Our target is a 14-3-3 domain-containing protein from Rodentolepis nana, possibly just one domain of it: MRYQSEVDTTNEEFKEKAREAYNEASSVASEVLSATNPVRLGLALNHSVFLYEIADDHKAACDMAHATLQEAVANLSETKKEGQPEVCIILQLLRDNLSIWSTDSVEDE

Our starting binder is a nanobody of 125 residues: DVQLVESGGGSVQAGGSLRLSCAASGKTFLINTMGWFRQAPGKEREGVAAGFPIVDAFYYADSVKGRFTVSLDNAENTVYLQMNSLKPEDTALYYCAARRPGGFLGLNPDDADYWGQGTQVTVSS

This is the structural model for those sequences.
């Protein structure tokens, strides 16, 4: 007999490990990287997807994506063109996720 | 544009170890989740490990738990699968796979956006 569904869908150990790793990584990134740094932006994108898809915290996911976008846009004129293609791609992915996630919210009404 | 290339496959005696590599071309910012998958002759492709490479957080199928470990190199473009205590049942073509942001690639191969070509692992008794 196997607990296949328990391992595949609700691995609480994985969820807790990932939550701790994301919290630590995001804290460090905000301390040492600029708001438009592609590594920081990619981490925030991944962290928000984890919150939405795995942690089922849709509000926190949206809040993180929105805050990341707002701060990045506010600092783009100071960043110039360093890493510009990667930055633009990641910002668009954040916008895409927010659009998709608002559609999911409508379906829950 | 992302391409995935596996390497490190080969033949080993039961109880032995192998280390597979998955090298990505392009930038890891287009890879949100990734997984290792395998397909034995006559069987369907099955998930081995999946998770979030950017934070090095992975979970494993029950059949490999405690024997296989995924790790991320500081190079950030290469993910490893360390396979210890290998059994003949682990004989398969091993693939790495990844998914763009907007969803989660777990142990279900249907959710992958990118696939490598595979690397063969053969474990003799």

The site is mostly helical. On the target, F14, A18, A21, Y22, F50 and I54 offer a largely hydrophobic surface to the nanobody's CDR2, while CDR1 and CDR3 reach toward L45, V49, E86, I89, I90 and L93. Residues are numbered sequentially along each chain, with no antibody numbering scheme. Every structure and outcome here comes from computation, and none from measurement. Mutations are always in the binder, and each trial is built on and compared with the current lead, initially the starting design.

Trial 1 pairs N32I in CDR1 with G51K in CDR2. N32 rests against the target's V49, and G51 only grazes its F14. Predicted binding is reduced, and the model cannot place the variant with confidence. A long, charged lysine may not fit where a glycine sat, but the loss of the polar asparagine could also be responsible.

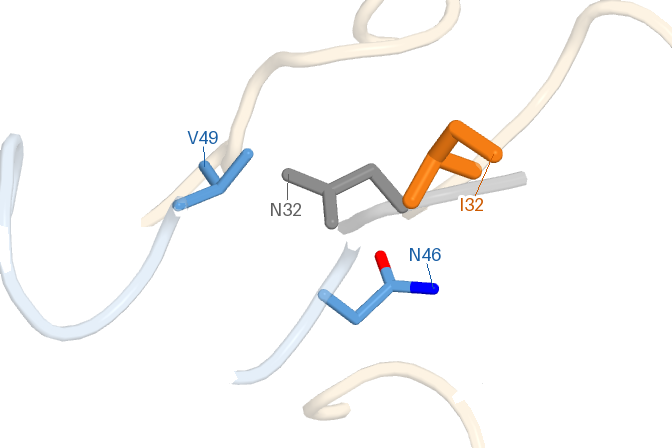
N32I near the target's N46 and V49, with the old side chain in gray, the new one in orange and target residues in blue. Each close-up shows one of several predicted models, with close polar atoms joined by dashes; a bond that most other predictions lack is treated as absent in the text.

Trial 2 makes Y59Q in CDR2 and G102S in CDR3. Y59 lies against the target's F14, while G102 brushes its V49, E53 and N97. The variant comes out ahead in the prediction and becomes the current lead. Q59 keeps the F14 contact, S102 lightly touches the target's E53, N97 and I100, and the backbone of binder P101 gains a hydrogen bond to target N97. That bond may contribute, though we cannot separate the two mutations.

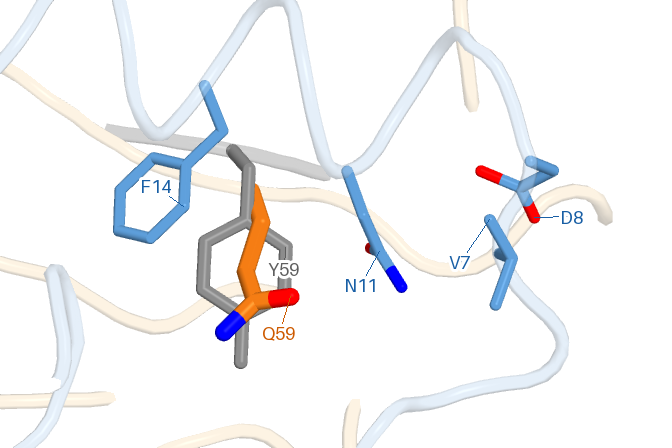
Y59Q beside the target's V7, D8, N11 and F14.

In trial 3 we have V55F in CDR2 and R100M in CDR3. V55 sits on the target's A21 and Y22, and R100 has no consistent contact. The predicted effect is strongly negative, with no reliable pose. Phenylalanine may be too bulky against that helix, or the arginine may matter to the shape of its own loop.

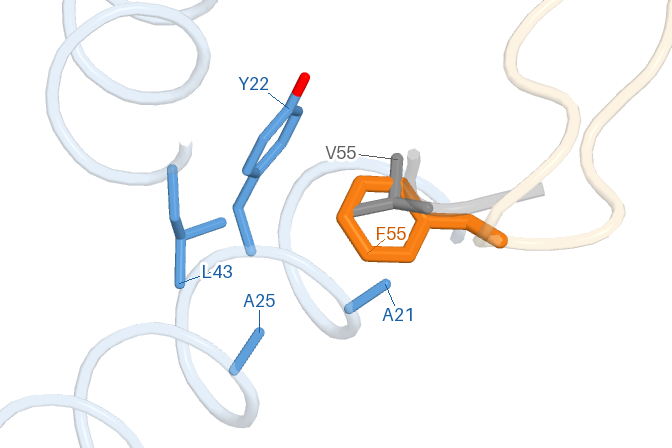
V55F with the target's A21, Y22, A25 and L43.

Trial 4 is a single mutation, F52W. This CDR2 phenylalanine nestles among the target's F14, Y22, F50 and I54. By the model, the variant is far less likely to bind, and no trustworthy pose emerges. Tryptophan is also aromatic, but its larger double ring probably suits this enclosed spot poorly.

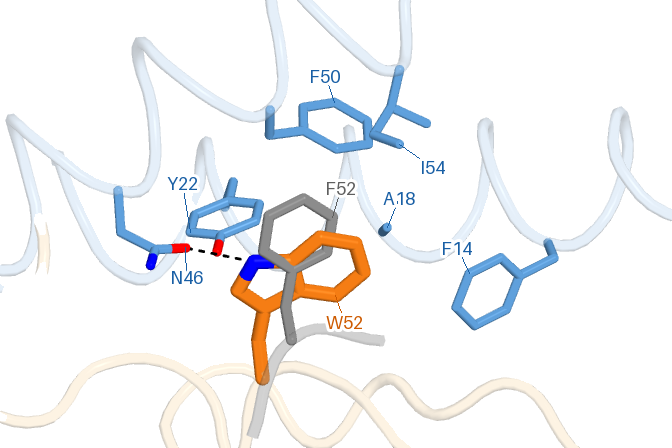
F52W among the target's F14, A18, Y22, N46, F50 and I54.

Trial 5 tests V55I, adding one carbon to the valine that touches the target's A21 and Y22. It comes out behind in the prediction. Yet I55 keeps both contacts and reaches the target's A18, and binder N32 gains a hydrogen bond to target N46. These contacts do not explain the result.

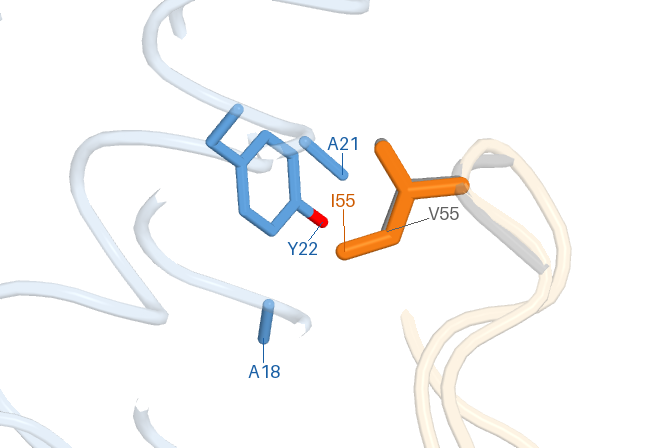
V55I against the target's A18, A21 and Y22.

Trial 6 changes CDR1 with F29L and N32P. In the current lead, F29 leans on the target's E86 and I89, and N32 on its N46. The pair is expected to hurt. L29 moves over to the target's P38 and V39, P32 stays on N46, and binder L30 picks up target I90, while binder P101 loses its hydrogen bond to N97. The loop seems to settle differently, perhaps through proline's constrained backbone or the loss of the ring.

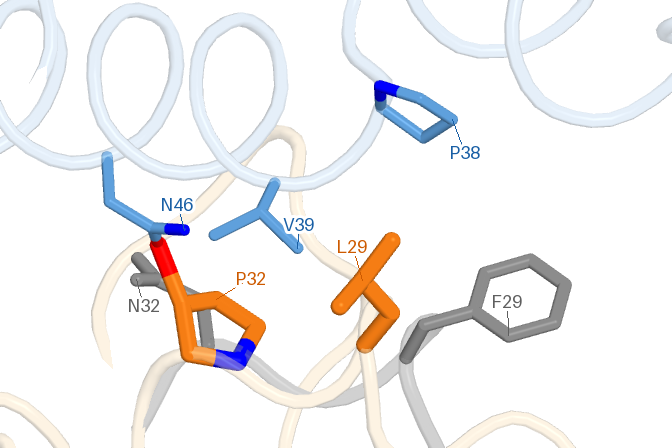
F29L and N32P near the target's P38, V39 and N46, with the old binder laid onto the new pose.

Trial 7 combines F29Y with Q59V. F29 contacts the target's E86 and I89, and Q59 its F14. The predicted effect is negative. Both replacements keep those partners, and binder N32 gains a hydrogen bond to target N46, but binder F104 slips off target E53. An added hydroxyl at 29 or a shorter, nonpolar side chain at 59 could be the cost; the contacts do not settle it.

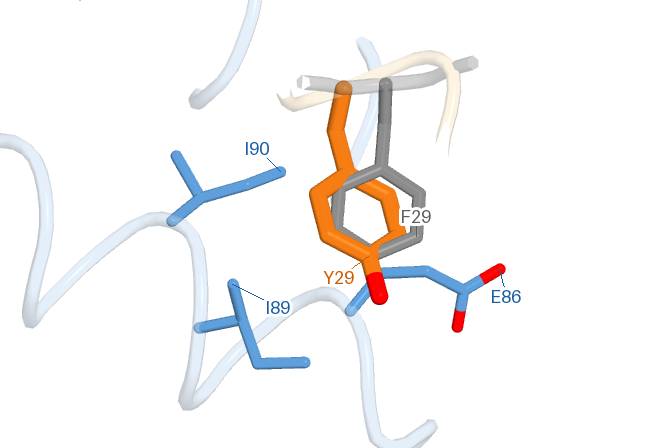
F29Y beside the target's E86, I89 and I90.

Trial 8 introduces two hydroxyls into CDR2, through V55T and A57S. V55 touches the target's A21 and Y22, and A57 its F14 and A18. Predicted binding is sharply reduced, and the model finds no convincing pose. The sizes hardly change, so polarity is the likely problem: a hydroxyl pressed against hydrophobic residues gives up water and may find no replacement partner.

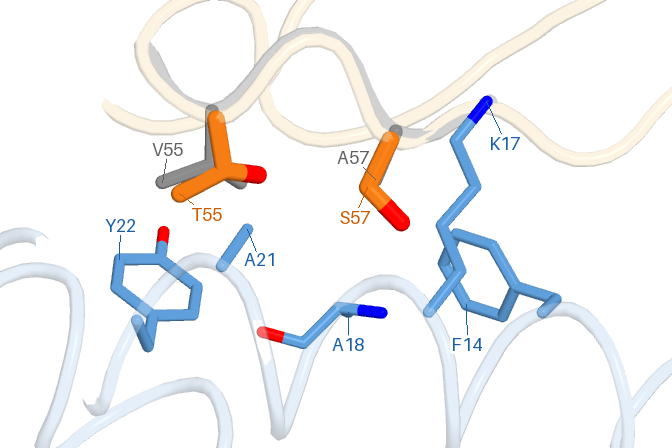
V55T and A57S facing the target's F14, K17, A18, A21 and Y22.

Trial 9 makes A57V alone, enlarging the alanine that lies on the target's F14 and A18. Predicted binding is improved, and V57 is carried forward. It holds both contacts and adds the target's K17, while binder F52 now also meets A18. The two extra methyl groups probably fill spare room along the helix, where even a lysine offers a hydrocarbon stem to lie against.

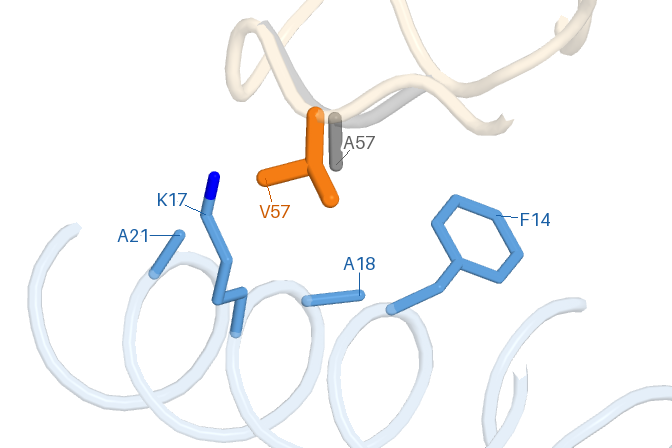
A57V with the target's F14, K17, A18 and A21.

Trial 10 brings together Q59I and, in CDR3, F104W. Q59 rests on the target's F14, and F104 on its F14, E53 and I54. This variant falls far behind in the prediction. I59 still touches F14, and W104 keeps F14 and I54 but trades E53 for the target's T9. The larger ring may sit awkwardly, or position 59 may disfavor branched hydrophobic residues, which would also fit trial 7.

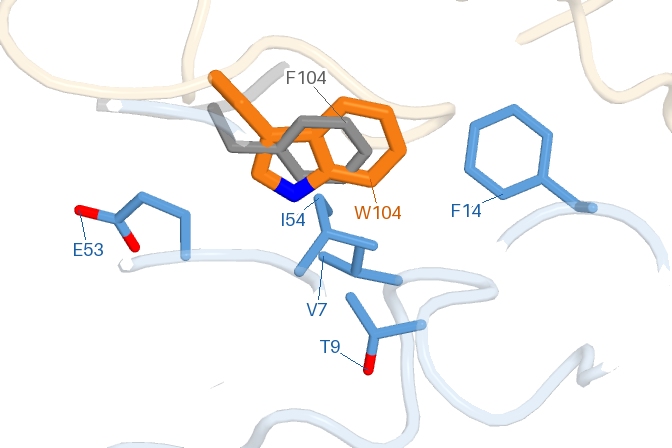
F104W near the target's V7, T9, F14, E53 and I54.

Trial 11 returns to F52W, now with V57 nearby. Here F52 contacts the target's F14, A18, Y22 and F50. The predicted effect is strongly negative. This time there is a pose, in which W52 keeps all those partners and adds the target's I54. Touching more residues need not mean fitting better, and the ring may be crowding its surroundings.

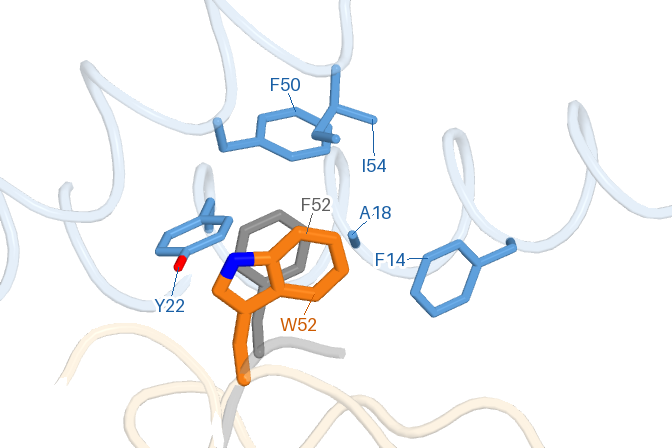
F52W surrounded by the target's F14, A18, Y22, F50 and I54.

Trial 12 makes F58I in CDR2 and P101H in CDR3. F58 just skims the target's F14, while P101 lies on its L45 and bonds through the backbone to its N97. The pair is expected to hurt badly. I58 remains marginal, and H101 contacts the target's L93 in place of those partners. Elsewhere, binder F29 loses target E86, binder F52 loses F14, and binder I54 loses Y22. Proline may have been holding CDR3 in shape, though F58I could also unsettle CDR2.

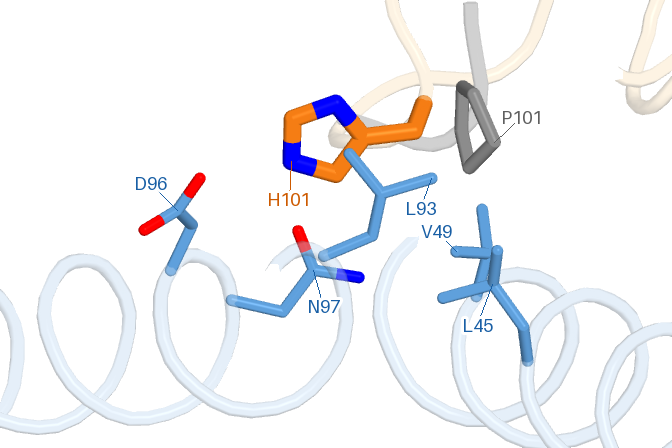
P101H with the target's L45, V49, L93, D96 and N97.

Trial 13 couples A50L in CDR2 with F104Y. A50 hardly reaches the target's F14, and F104 lies against its F14, E53 and I54. The model rates this variant more likely to bind, so it becomes the current lead. The pose shifts. L50 still only brushes F14, but Y104 exchanges the old packing for a backbone hydrogen bond to E53. Binder G103 gains a backbone bond to target N97, and binder L105 meets E53. The reseated CDR3 may explain the gain, and either mutation could drive it.

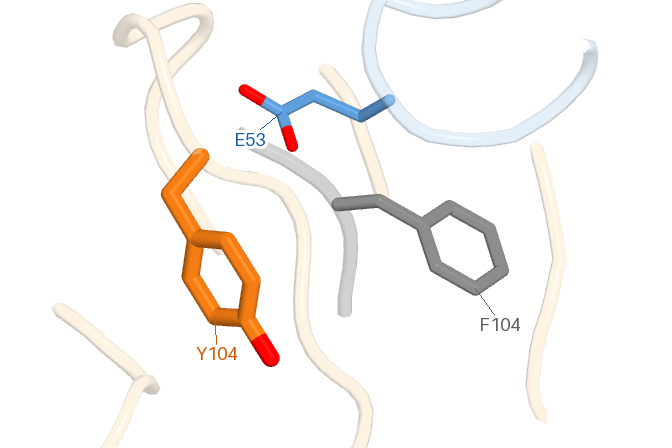
F104Y beside the target's E53, with the old binder laid onto the new pose.

Trial 14 tries I31D in CDR1 with G51H. Both old residues make only glancing contact, I31 with the target's N46 and G51 with its F14. Predicted binding drops steeply, and the variant cannot be placed reliably. Aspartate may bring an unwelcome charge, or histidine may overfill the glycine's place. Residues that hardly touch the target can still support the binder's own structure.

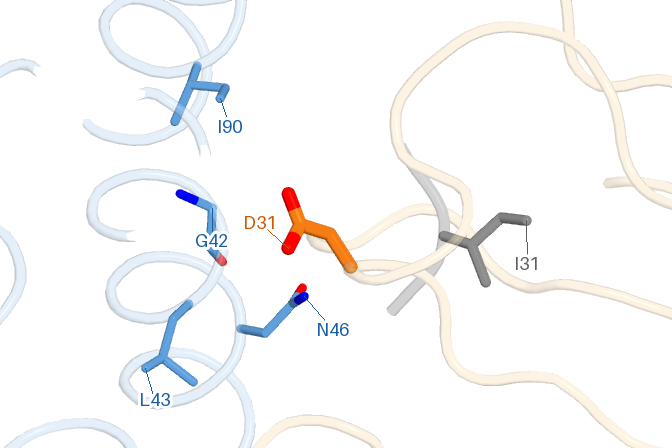
I31D near the target's G42, L43, N46 and I90, with the variant laid onto the earlier pose.

Trial 15 makes two reversions, V57A and Y104F. V57 covers the target's F14, K17 and A18, and the backbone of Y104 bonds to its E53. The result is far behind in the prediction. A57 retains only A18, and F104 lies on the target's T9, E53 and I54 without the hydrogen bond. The contacts of binder G103 with N97 and binder L105 with E53 vanish too. Since L50 is still present, it seems insufficient to hold that CDR3 arrangement, though we cannot divide the loss between the reversions.

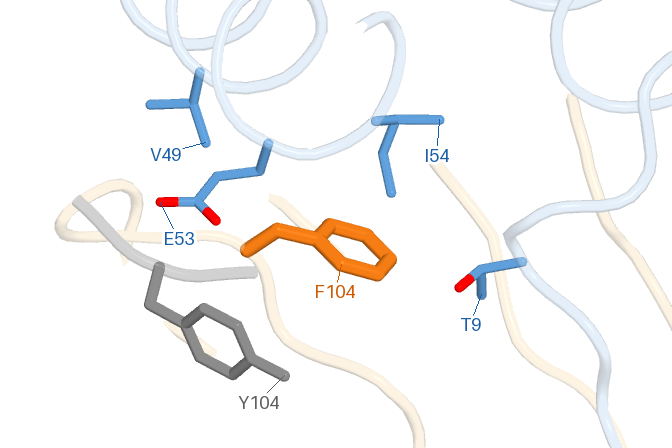
Y104F with the target's T9, V49, E53 and I54.

Trial 16 tests F52W in the shifted pose, where F52 still touches the target's F14, A18, Y22 and F50. By the model, binding is much less likely. W52 again keeps these contacts and adds the target's I54. The same result in three backgrounds suggests that this pocket suits phenylalanine's size and shape better than tryptophan's.

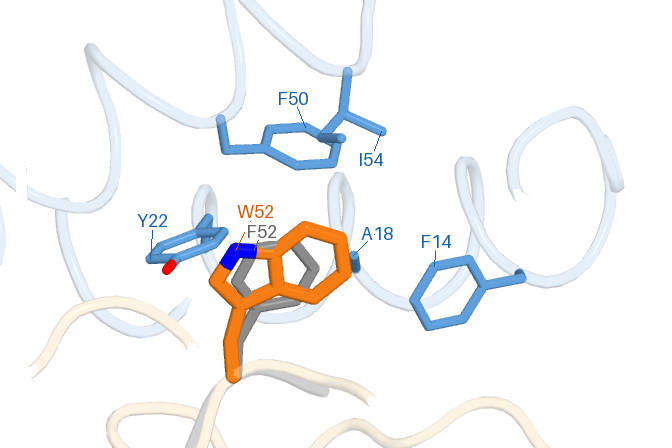
F52W amid the target's F14, A18, Y22, F50 and I54.

Trial 17 combines G51N and P101K. G51 grazes the target's F14, and P101 has its contact with L45 and its backbone bond to N97. The predicted effect is strongly negative, leaving no dependable pose. Position 51 may lack room for a side chain, and a flexible, charged lysine is a poor mimic of proline. Either would fit the earlier trials at these positions.

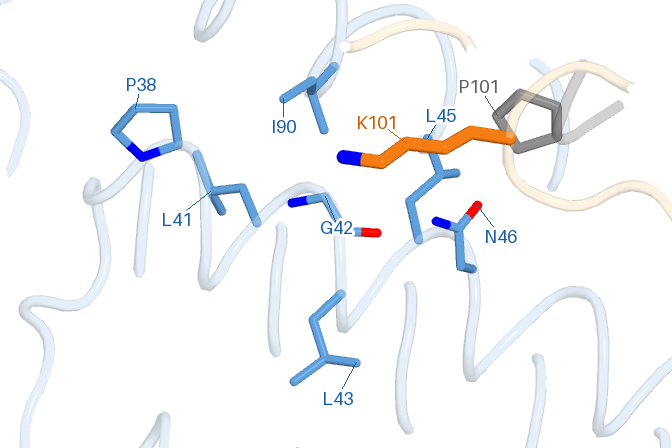
P101K near the target's L41, G42, L45 and N46, with the variant laid onto the earlier pose.

Trial 18 pairs V55I with L107R in CDR3. V55 sits on the target's A21 and Y22, and L107 has no lasting contact. Predicted binding is improved, and both mutations are kept. I55 adds the target's A18, R107 lightly touches its E53, and binder L105 leaves E53. Arginine may benefit from the glutamate's opposite charge. Because V55I alone came out behind in trial 5, the gain may come from R107 or from the changed background.

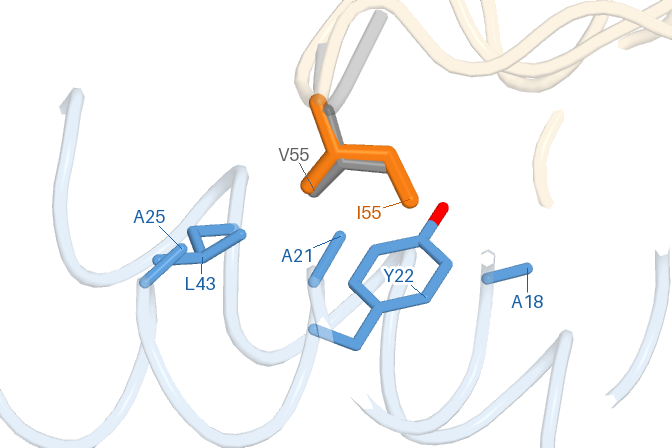
V55I facing the target's A18, A21, Y22, A25 and L43.

That last variant is the best overall, and is predicted to bind far better than the start. It carries A50L, V55I, A57V, Y59Q, G102S, F104Y and L107R: DVQLVESGGGSVQAGGSLRLSCAASGKTFLINTMGWFRQAPGKEREGVALGFPIIDVFQYADSVKGRFTVSLDNAENTVYLQMNSLKPEDTALYYCAARRPSGYLGRNPDDADYWGQGTQVTVSS

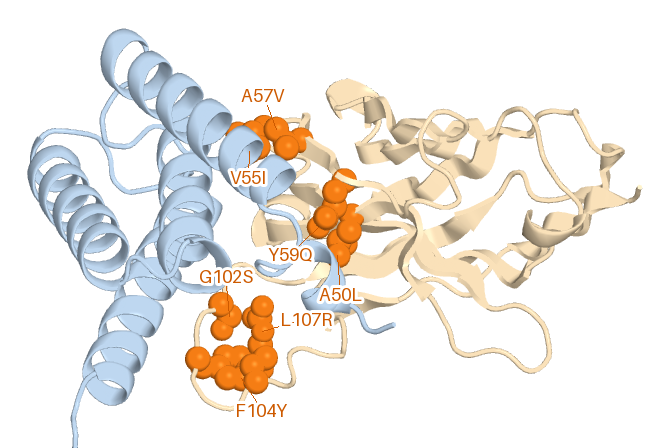
The whole final complex, with the target in pale blue, the binder in pale orange and the side chains that differ from the start as orange spheres.

The model is confident in this interface, which also takes in the target's N-terminus. Target Y3 meets binder T33, F37, L50, R99 and A112, and target Q4 shares a backbone hydrogen bond with binder P109. Binder Y104 now rests on target I100, and L105 on D104. No trial ties these contacts to a particular mutation.

So what does this target want? Above all, the predictions favor a closely fitted hydrophobic CDR2 over the target's F14, A18, A21, Y22 and F50: phenylalanine at binder position 52, valine at 57, and isoleucine at 54, which was never varied. Position 55 takes valine or, in the final context, isoleucine. At the edge, they favor glutamine at 59, which in the final model both touches F14 and hydrogen bonds to the target's N11. In CDR1, they favor keeping F29 on the target's E86, I89 and I90, and N32 by its N46. In CDR3, they favor P101 and G103, whose backbones bond to the target's N97, together with tyrosine at 104.

The clearest thing to avoid is tryptophan at binder position 52. With less certainty, since these mutations came in pairs, the predictions also argue against hydroxyls at 55 and 57, large rings in the form of F55 or W104, branched hydrophobic residues at 59, and replacing G51 or P101.